Target, a DUF448 domain-containing protein from a Bacillota bacterium (the sequence may be one domain of it): MVKVKKIPMRQCIACRNQKPKRELVRIVRNNQGQLLFDQKGKLPGRGAYLCVSADCLRKAVKENLFARHLDIKPDAALLAQLENLIGDNPD

Starting binder, a nanobody (VHH) of 121 residues: QVQLQESGGGLVQAGGSLRLSCAASGRGSSRYDMGWFRQAPGKEREFVAAIYFIGHTTNYADSVKGRFTISRDNAKNTVYLQMNSLKPEDTAVYYCAAARVAYDEDDYDYWGQGTQVTVSS

Structure prediction before any mutation:
């Protein structure tokens, strides 16, 4: 009998809901003091998770949650990547 | 939600080339990470290649590096797998798969029906 693999769960920093990791983006602070989208989930460093959701991104920016959790603000390039990934209107 | 349809499979001689296509449809599908997997008879399905929405970065299984190329046409919402220098061990059903965010090969939630690739010696 093939065992079903456990789905890792993480908490979104904005809505605080627990969700499967694959429904969240991981943002990590690297050792050069930059916030990066961690595409593969394997970059070293402290990370924070956010829903792939316009509401959660808006809240994280408005309430400065990236800086609160990771000690630095996201730059414009990272924010543009996240907005592009989420999209304002689903296709 | 996301629907995937593969095409381009067939019979090819060893050393030959083949290009697979995966047309995606459904709400938000153009923003998904996309991958190709394959399954030979009697074997477990294995990862072949992925292309990620952010950055257009790619990842390949070691067994296909240098021979296969994954690419994406955003205007057509279609992912391609160019397969060169084909070997008999590449014979398998090839599946297109999609994930909202693919951290792991187990994160793909949407799958096509598969297309058969047969490489004769």
């Amino acid at each position: 009998m093939v065992k079903v693999k456990k789905i890792p769960m993480r908490q979104c920093i904005a809505c605080r809901n627990q969700k499967p990791k694959r429904e969240l983006v991981r943002i990590v602070r690297n050792n050069q003091g930059q916030l990066l989208f961690d595409q593969k989930g394997k970059l070293p460093g402290r990370g924070a998770y956010l829903c792939v959701s316009a509401d959660c991104l808006r809240k994280a920016v408005k309430e400065n949650l990236f800086a609160r959790h990771l000690d630095i603000k996201p730059d414009a390039a990272l924010l543009a990547q996240l907005e592009n990934l989420i999209g304002d209107n689903p296709d | 939600q996301v629907q995937l349809q593969e095409s381009g499979g067939g019979l090819v001689q060893a050393g030959g080339s083949l290009r697979l296509s995966c047309a995606a449809s459904g709400r938000g599908s153009s923003r998904y990470d996309m991958g190709w997997f394959r399954q030979a008879p009697g074997k477990e399905r294995e990862f072949v290649a992925a292309i990620y929405f952010i950055g257009h970065t790619t990842n390949y299984a070691d067994s296909v590096k240098g021979r296969f190329t994954i690419s994406r046409d955003n205007a057509k919402n279609t992912v391609y797998l160019q397969m060169n220098s084909l070997k008999p061990e590449d014979t398998a059903v090839y599946y297109c798969a999609a994930a909202r965010v693919a951290y792991d090969e187990d994160d793909y939630d949407y799958w096509g029906q598969g297309t058969q690739v047969t490489v004769s010696s």

The site on the target takes in a basic stretch at K21 and R22, strand residues L24 to R26 and F37, the loop from D38 to K42, V52, and a helix around N84 and L85 that runs into an acidic tail ending at D91. Numbering is sequential along each chain and follows no antibody scheme. Every structure and outcome here is computed, and none has been confirmed by experiment.

In the starting model, the binder's CDR1 lies by the target's tail and the end of the helix. Its CDR2 spans the helix and the Q39 and K40 loop, and its CDR3 reaches across to R22 and the neighbouring strand. Each round applies substitutions to the running best, initially the starting binder, and is compared with it.

Round 1. If the binder takes on V101→E + Y103→E, its predicted engagement with the target is impaired. Both positions are in CDR3. V101 only grazes target R22, L24, V25 and V52, whereas Y103 lies against K21, R22, R26 and Q39 to G41 and hydrogen bonds to the backbone of L24 and R26. The variant has no reliable pose. Glutamate might seem suited to such basic surroundings, but it probably cannot replace the broad surface of an aromatic ring. The two substitutions come together, so neither can be blamed alone.

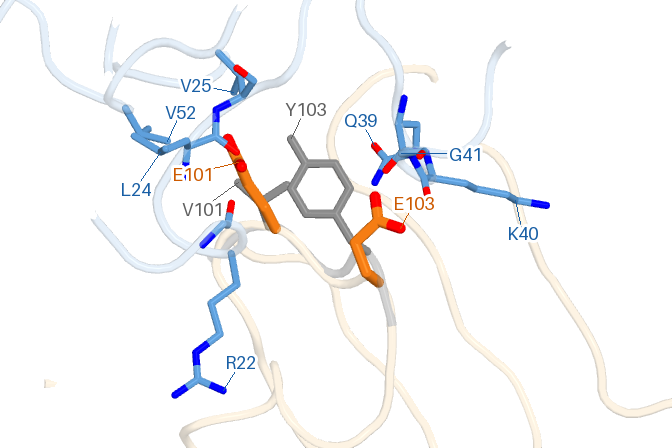
V101→E + Y103→E laid onto the earlier design's pose near target K21, R22, L24 and Q39 to G41, with old side chains gray, new ones orange and target residues blue. Here and below, any dashes link polar atoms that lie close in one sampled model; the text counts only contacts that most of the models share.

Round 2. The takeaway for F53→V is that predicted binding deteriorates. In CDR2, F53 rests on N84 and L85 of the target's helix, and with valine there the complex cannot be placed with confidence. Valine is still hydrophobic but covers less surface, so this version of the binder may rely on the ring to hold the helix.

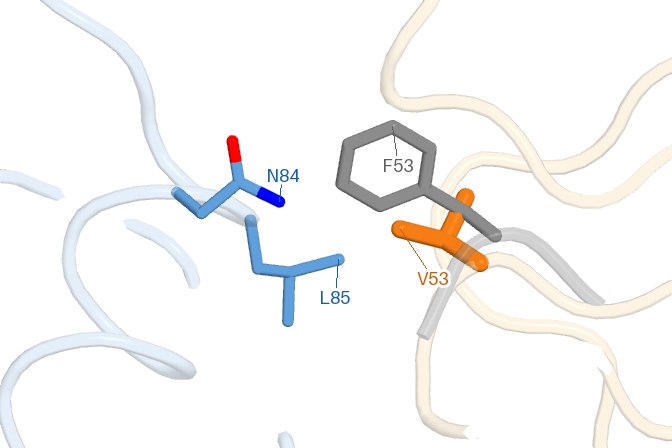
F53→V beside target N84 and L85.

Round 3. For S29→H, the predicted direction of binding is downward. This CDR1 serine makes only glancing contact with target D91, and the histidine variant yields no dependable pose. So slight a contact does not explain the result, though a bulkier side chain could disturb the shape of the loop.

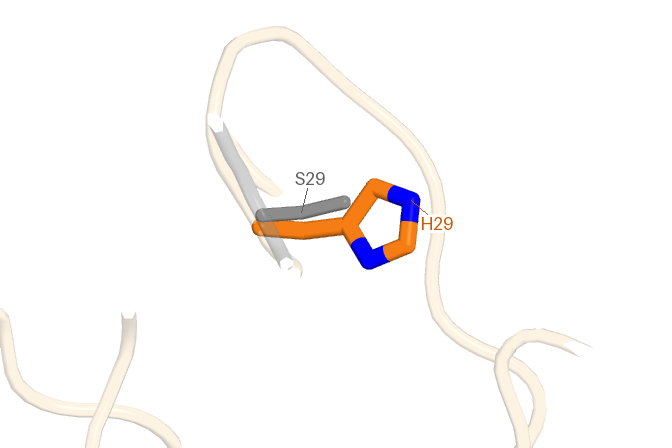
S29→H, with no target residue close enough to be drawn.

Round 4. With Y52→F, modelled affinity for the target is about maintained. The CDR2 tyrosine sits against target Q39 and K40, and phenylalanine does the same. The ring appears to provide the contact, with little help from the hydroxyl. The starting binder remains the running best.

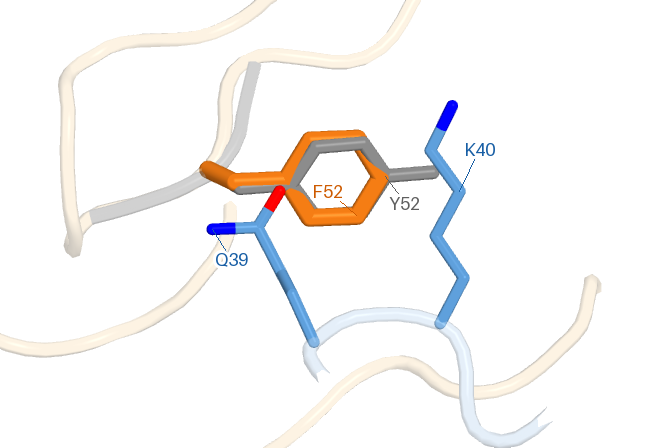
Y52→F beside target Q39 and K40.

Round 5. If the binder takes on N59→D, its engagement with the target will likely be enhanced, according to the prediction. N59, in CDR2, only brushes target K40, while aspartate forms a salt bridge with it. The substitution adds a complementary charge with almost no change in size, a plausible source of the gain. This variant becomes the running best.

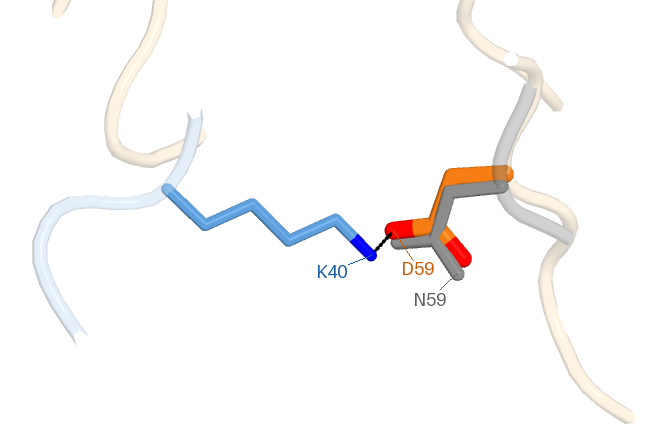
N59→D beside target K40.

Round 6. The takeaway for D33→N is that computed binding improves. D33, in CDR1, hydrogen bonds to target Q39, and asparagine scarcely reaches that residue, so the local contact does not account for the gain. Elsewhere, the backbone of binder G28 and S29 now hydrogen bonds to target D91, and binder R31 bonds to the backbone of L85. Binder R31 stops resting on target G87, and binder R100 on target V52. Removing the charge may let CDR1 settle better against the helix end and acidic tail. The running best now carries D33→N + N59→D.

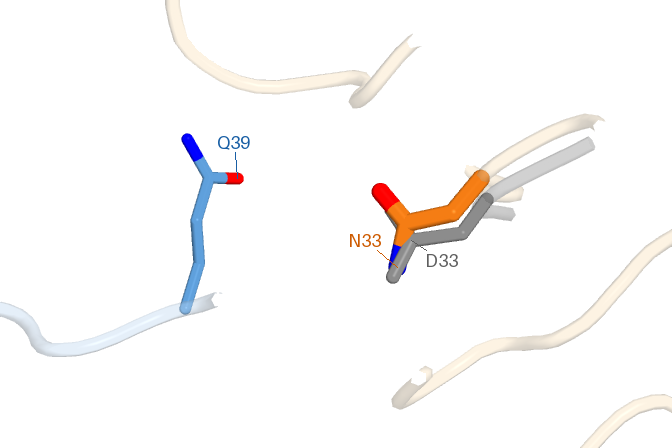
D33→N beside target Q39.

Round 7. For D106→N, predicted binding moves in no clear direction. This CDR3 residue hydrogen bonds to target R22 through its own backbone, and asparagine keeps that bond. A main-chain contact can survive a change of side chain, which probably explains why the charge matters little here. The substitution is not carried forward.

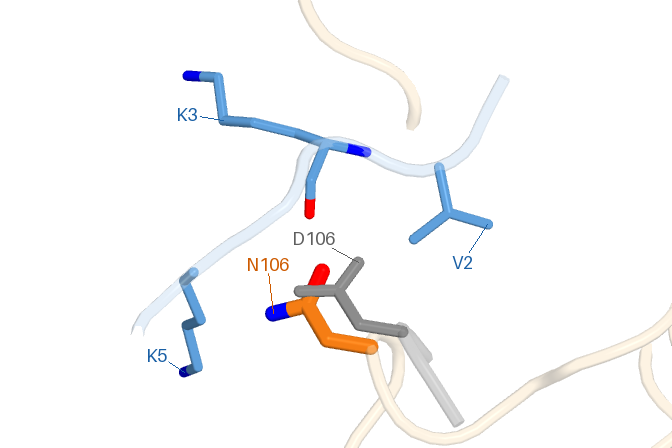
D106→N near target V2, K3 and K5.

Round 8. With A102→N, predicted affinity is greatly worsened. A102 lies next to Y103 in CDR3 and only skims target Q39 and K40, yet the asparagine variant has no trustworthy pose. A likely reading is that this spot suits a small nonpolar side chain, and that a larger polar one upsets the seating of the loop.

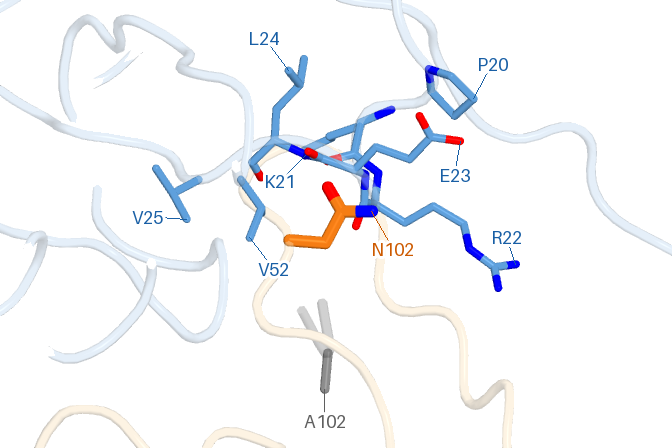
A102→N laid onto the earlier design's pose, near target P20 to V25 and V52.

Round 9. If the binder takes on D59→L, its engagement with the target is predicted to be severely impaired. In the running best, D59 now only grazes target K40, and leucine makes no consistent contact at all. Further away, binder G28 and S29 lose their bonds to target D91, and binder R31 its bond to L85. A hydrophobic side chain seems a poor neighbour for the lysine, but the faint original contact hardly explains so large a drop.

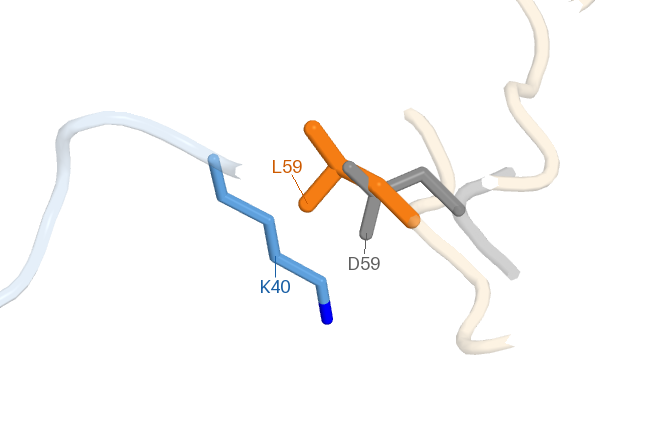
D59→L near target K40.

Round 10. The takeaway for R31→D is that modelled binding deteriorates sharply. From CDR1, R31 hydrogen bonds to the backbone of target L85, G87 and N89 and leans on N89. With aspartate, no convincing pose emerges. Arginine is a long hydrogen bond donor, well suited to the carbonyls exposed where a helix ends. Aspartate is short, cannot donate those bonds and brings negative charge toward an acidic tail, all of which probably count against it.

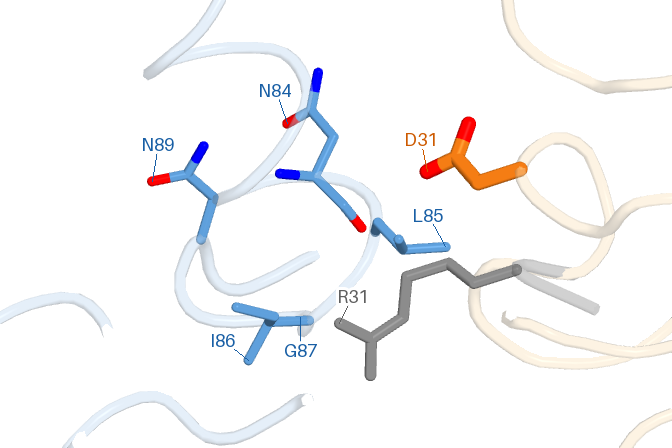
R31→D beside target N84 to G87 and N89.

Round 11. For Y103→D, the predicted direction of binding is steeply downward. The tyrosine lies between target K21 and R22 and the Q39 to G41 loop, bonded to the backbone of L24 and R26, and the aspartate variant cannot be reliably placed. This round isolates position 103. It suggests that filling the space and reaching the strand's backbone matter more than matching the positive charge nearby.

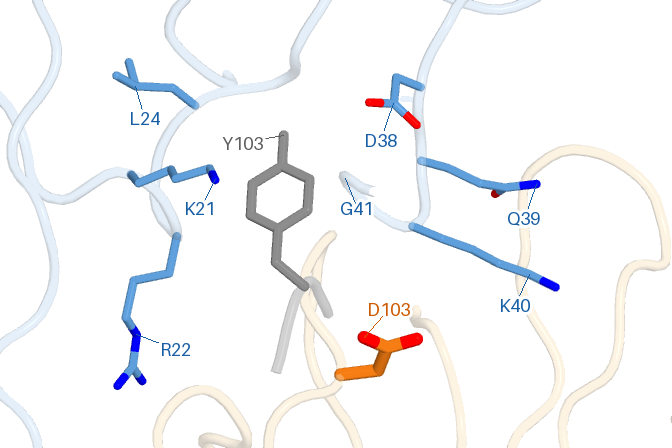
Y103→D laid onto the earlier design's pose, among target K21, R22, L24 and D38 to G41.

Round 12. With V101→T, computed affinity is worsened. Binder V101 now rests on target R22, and threonine keeps that contact while adding a hydrogen bond to the R22 backbone. Binder D106, however, loses its own bond to R22. The new bond may simply displace an existing one, at the cost of a less hydrophobic side chain.

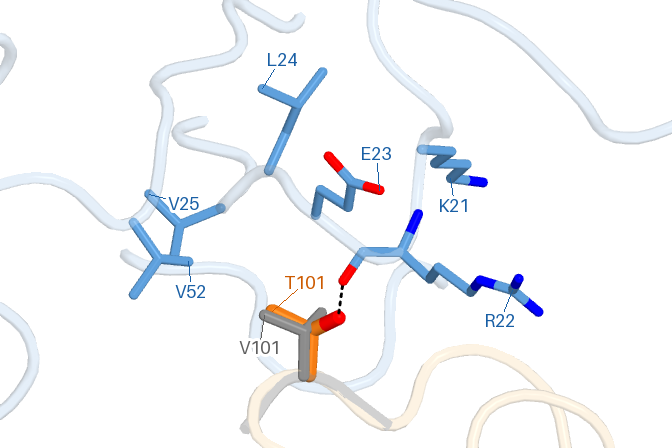
V101→T near target K21 to V25 and V52.

Round 13. If the binder takes on R100→S + Y103→E, its predicted engagement with the target is heavily impaired. R100, in CDR3, hydrogen bonds to the backbone of target L85, which serine is probably too short to reach. Glutamate at 103 again removes the ring from between R22 and the Q39 loop. No dependable pose remains. The result fits the other acidic replacements of Y103, but leaves the separate effect of R100→S unknown.

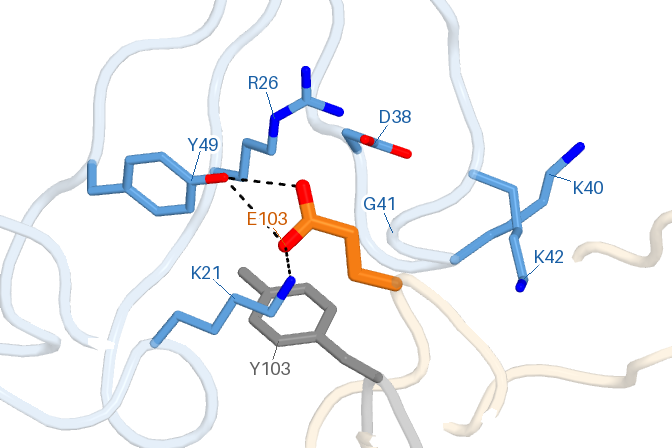
Y103→E near target K21, R26, D38 and K40 to K42.

Round 14. The takeaway for R100→K is that predicted binding holds about steady. Lysine keeps the hydrogen bond to the backbone of target L85, so either long, basic donor appears to serve. Binder I54 gains contact with target Q39, while the bonds from binder G28 and S29 to D91 and from binder R31 to L85 disappear. Evidently these can go without a clear penalty. The running best keeps R100.

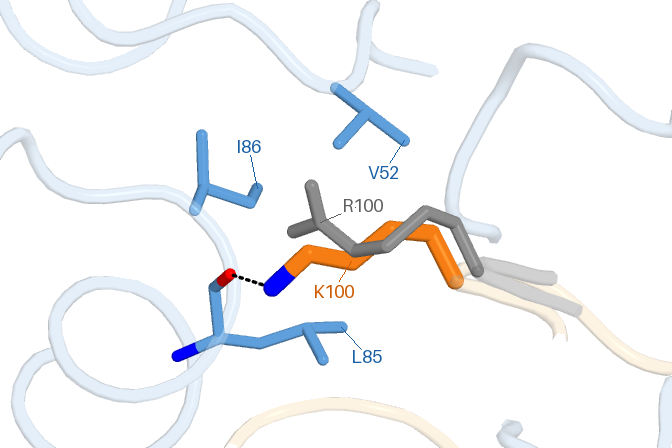
R100→K beside target V52, L85 and I86.

Round 15. For A102→S, modelled binding heads downward. Alanine lightly touches target Q39 and K40, serine only Q39, and binder R31 loses its bond to the L85 backbone. That bond also vanishes in round 14 without clear cost, so the contacts explain little. Taken with the larger drop for asparagine, the result suggests that position 102 tolerates added size or polarity poorly.

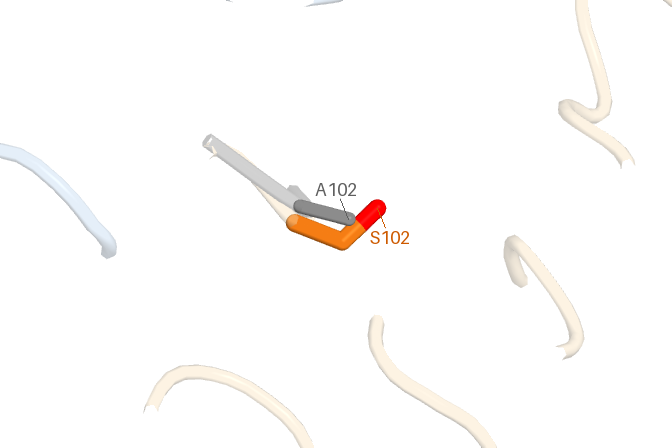
A102→S, with no target residue close enough to be drawn.

Round 16. With G28→R + D59→N, predicted affinity is improved. Binder G28 offers only a backbone hydrogen bond to target D91. Arginine keeps it, lies against D91 and adds bonds to the backbone of G87, D88 and N89. Position 59 returns to its starting asparagine and still just brushes target K40. Binder S29 loses its bond to D91, and binder R31 its bond to L85. A long, positive donor suits the acidic tail and is the likelier source of the gain, though neither substitution is tested alone here. This variant becomes the running best, differing from the start by G28→R + D33→N.

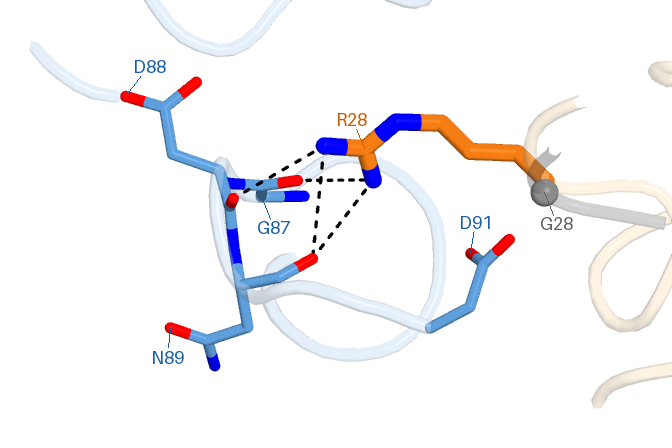
G28→R beside target G87, D88, N89 and D91.

Round 17. If the binder now takes on F53→V, its engagement with the target is predicted to be enhanced. Phenylalanine covers target N84 and L85, whereas valine touches only L85. Binder R31 gains hydrogen bonds to the backbone of both and settles against L85, perhaps using room the ring has vacated. The same substitution does harm in round 2, on a binder without R28 and N33. With those in place, CDR1 may hold this end of the target well enough to make the ring dispensable. V53 joins the running best.

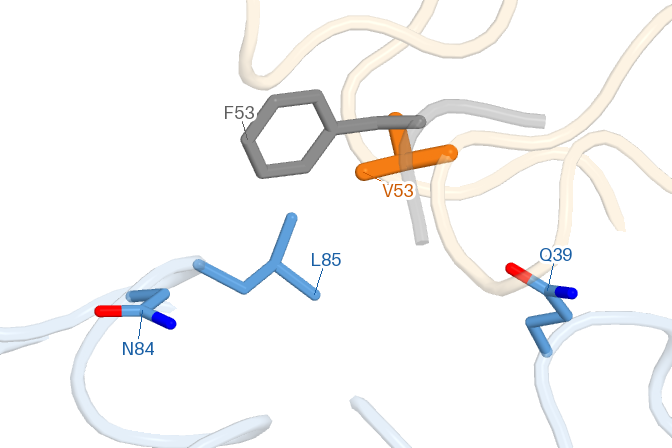
F53→V near target Q39, N84 and L85.

Round 18. The takeaway for V53→L + D104→F is that computed binding deteriorates badly. Binder V53 rests on target L85, and D104, in CDR3, lies at the edge of contact with target K5. The variant gives no reliable pose. Leucine may fit the helix differently, though size alone is a weak explanation because the larger phenylalanine is accommodated at 53. At 104, a bulky hydrophobe replaces an acid near a lysine. Either substitution, or both, could be responsible.

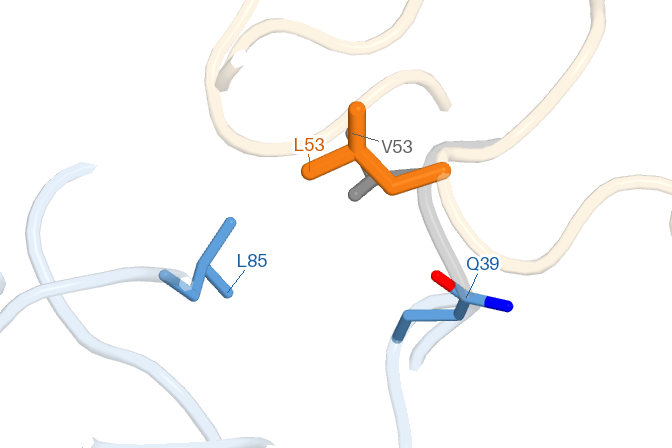
V53→L laid onto the earlier design's pose, near target Q39 and L85.

The best design overall comes from round 17 and carries G28→R + D33→N + F53→V. It is predicted to bind far better than the starting binder, and its interface is modelled with confidence.

Final sequence: QVQLQESGGGLVQAGGSLRLSCAASGRRSSRYNMGWFRQAPGKEREFVAAIYVIGHTTNYADSVKGRFTISRDNAKNTVYLQMNSLKPEDTAVYYCAAARVAYDEDDYDYWGQGTQVTVSS

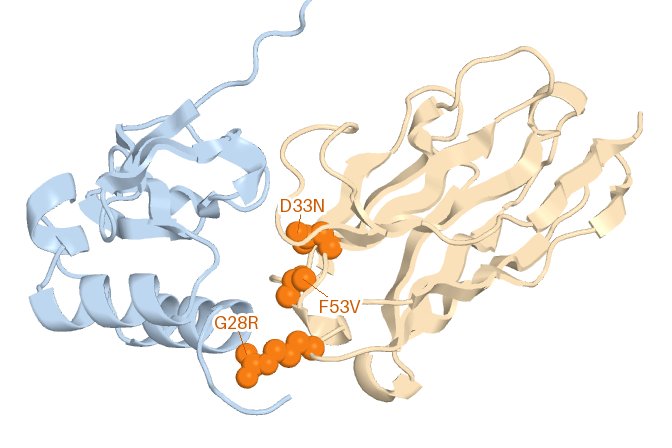
The whole final complex, with the target pale blue, the binder pale orange and the side chains that differ from the start as orange spheres.

The predictions favor a binder that holds both the target's R22 region and its helix end and tail. For the tail, they favor long, basic hydrogen bond donors. Binder R28 bonds to the backbone of target G87 to N89 and forms a salt bridge with D91 in the final model, R31 bonds to the backbone from N84 to N89, and either arginine or lysine at 100 reaches L85. Neutral asparagine is preferred to aspartate at 33.

On the other side, the predictions favor tyrosine at binder position 103, lying between target R22 and the Q39 loop and bonded to the strand backbone, with alanine at 102 and valine at 101. Binder D107 and D109 also meet R22, though neither is varied. In CDR2, they favor an aromatic ring at 52 against target Q39 and K40, and a small polar residue at 59. Position 53 offers a hydrophobic contact to target L85, with valine preferred only in the binder that already has R28 and N33.

The predictions argue against acids at binder positions 31 and 103, polar replacements at 101 and 102, histidine at 29, leucine at 59, and the pairing V53→L + D104→F.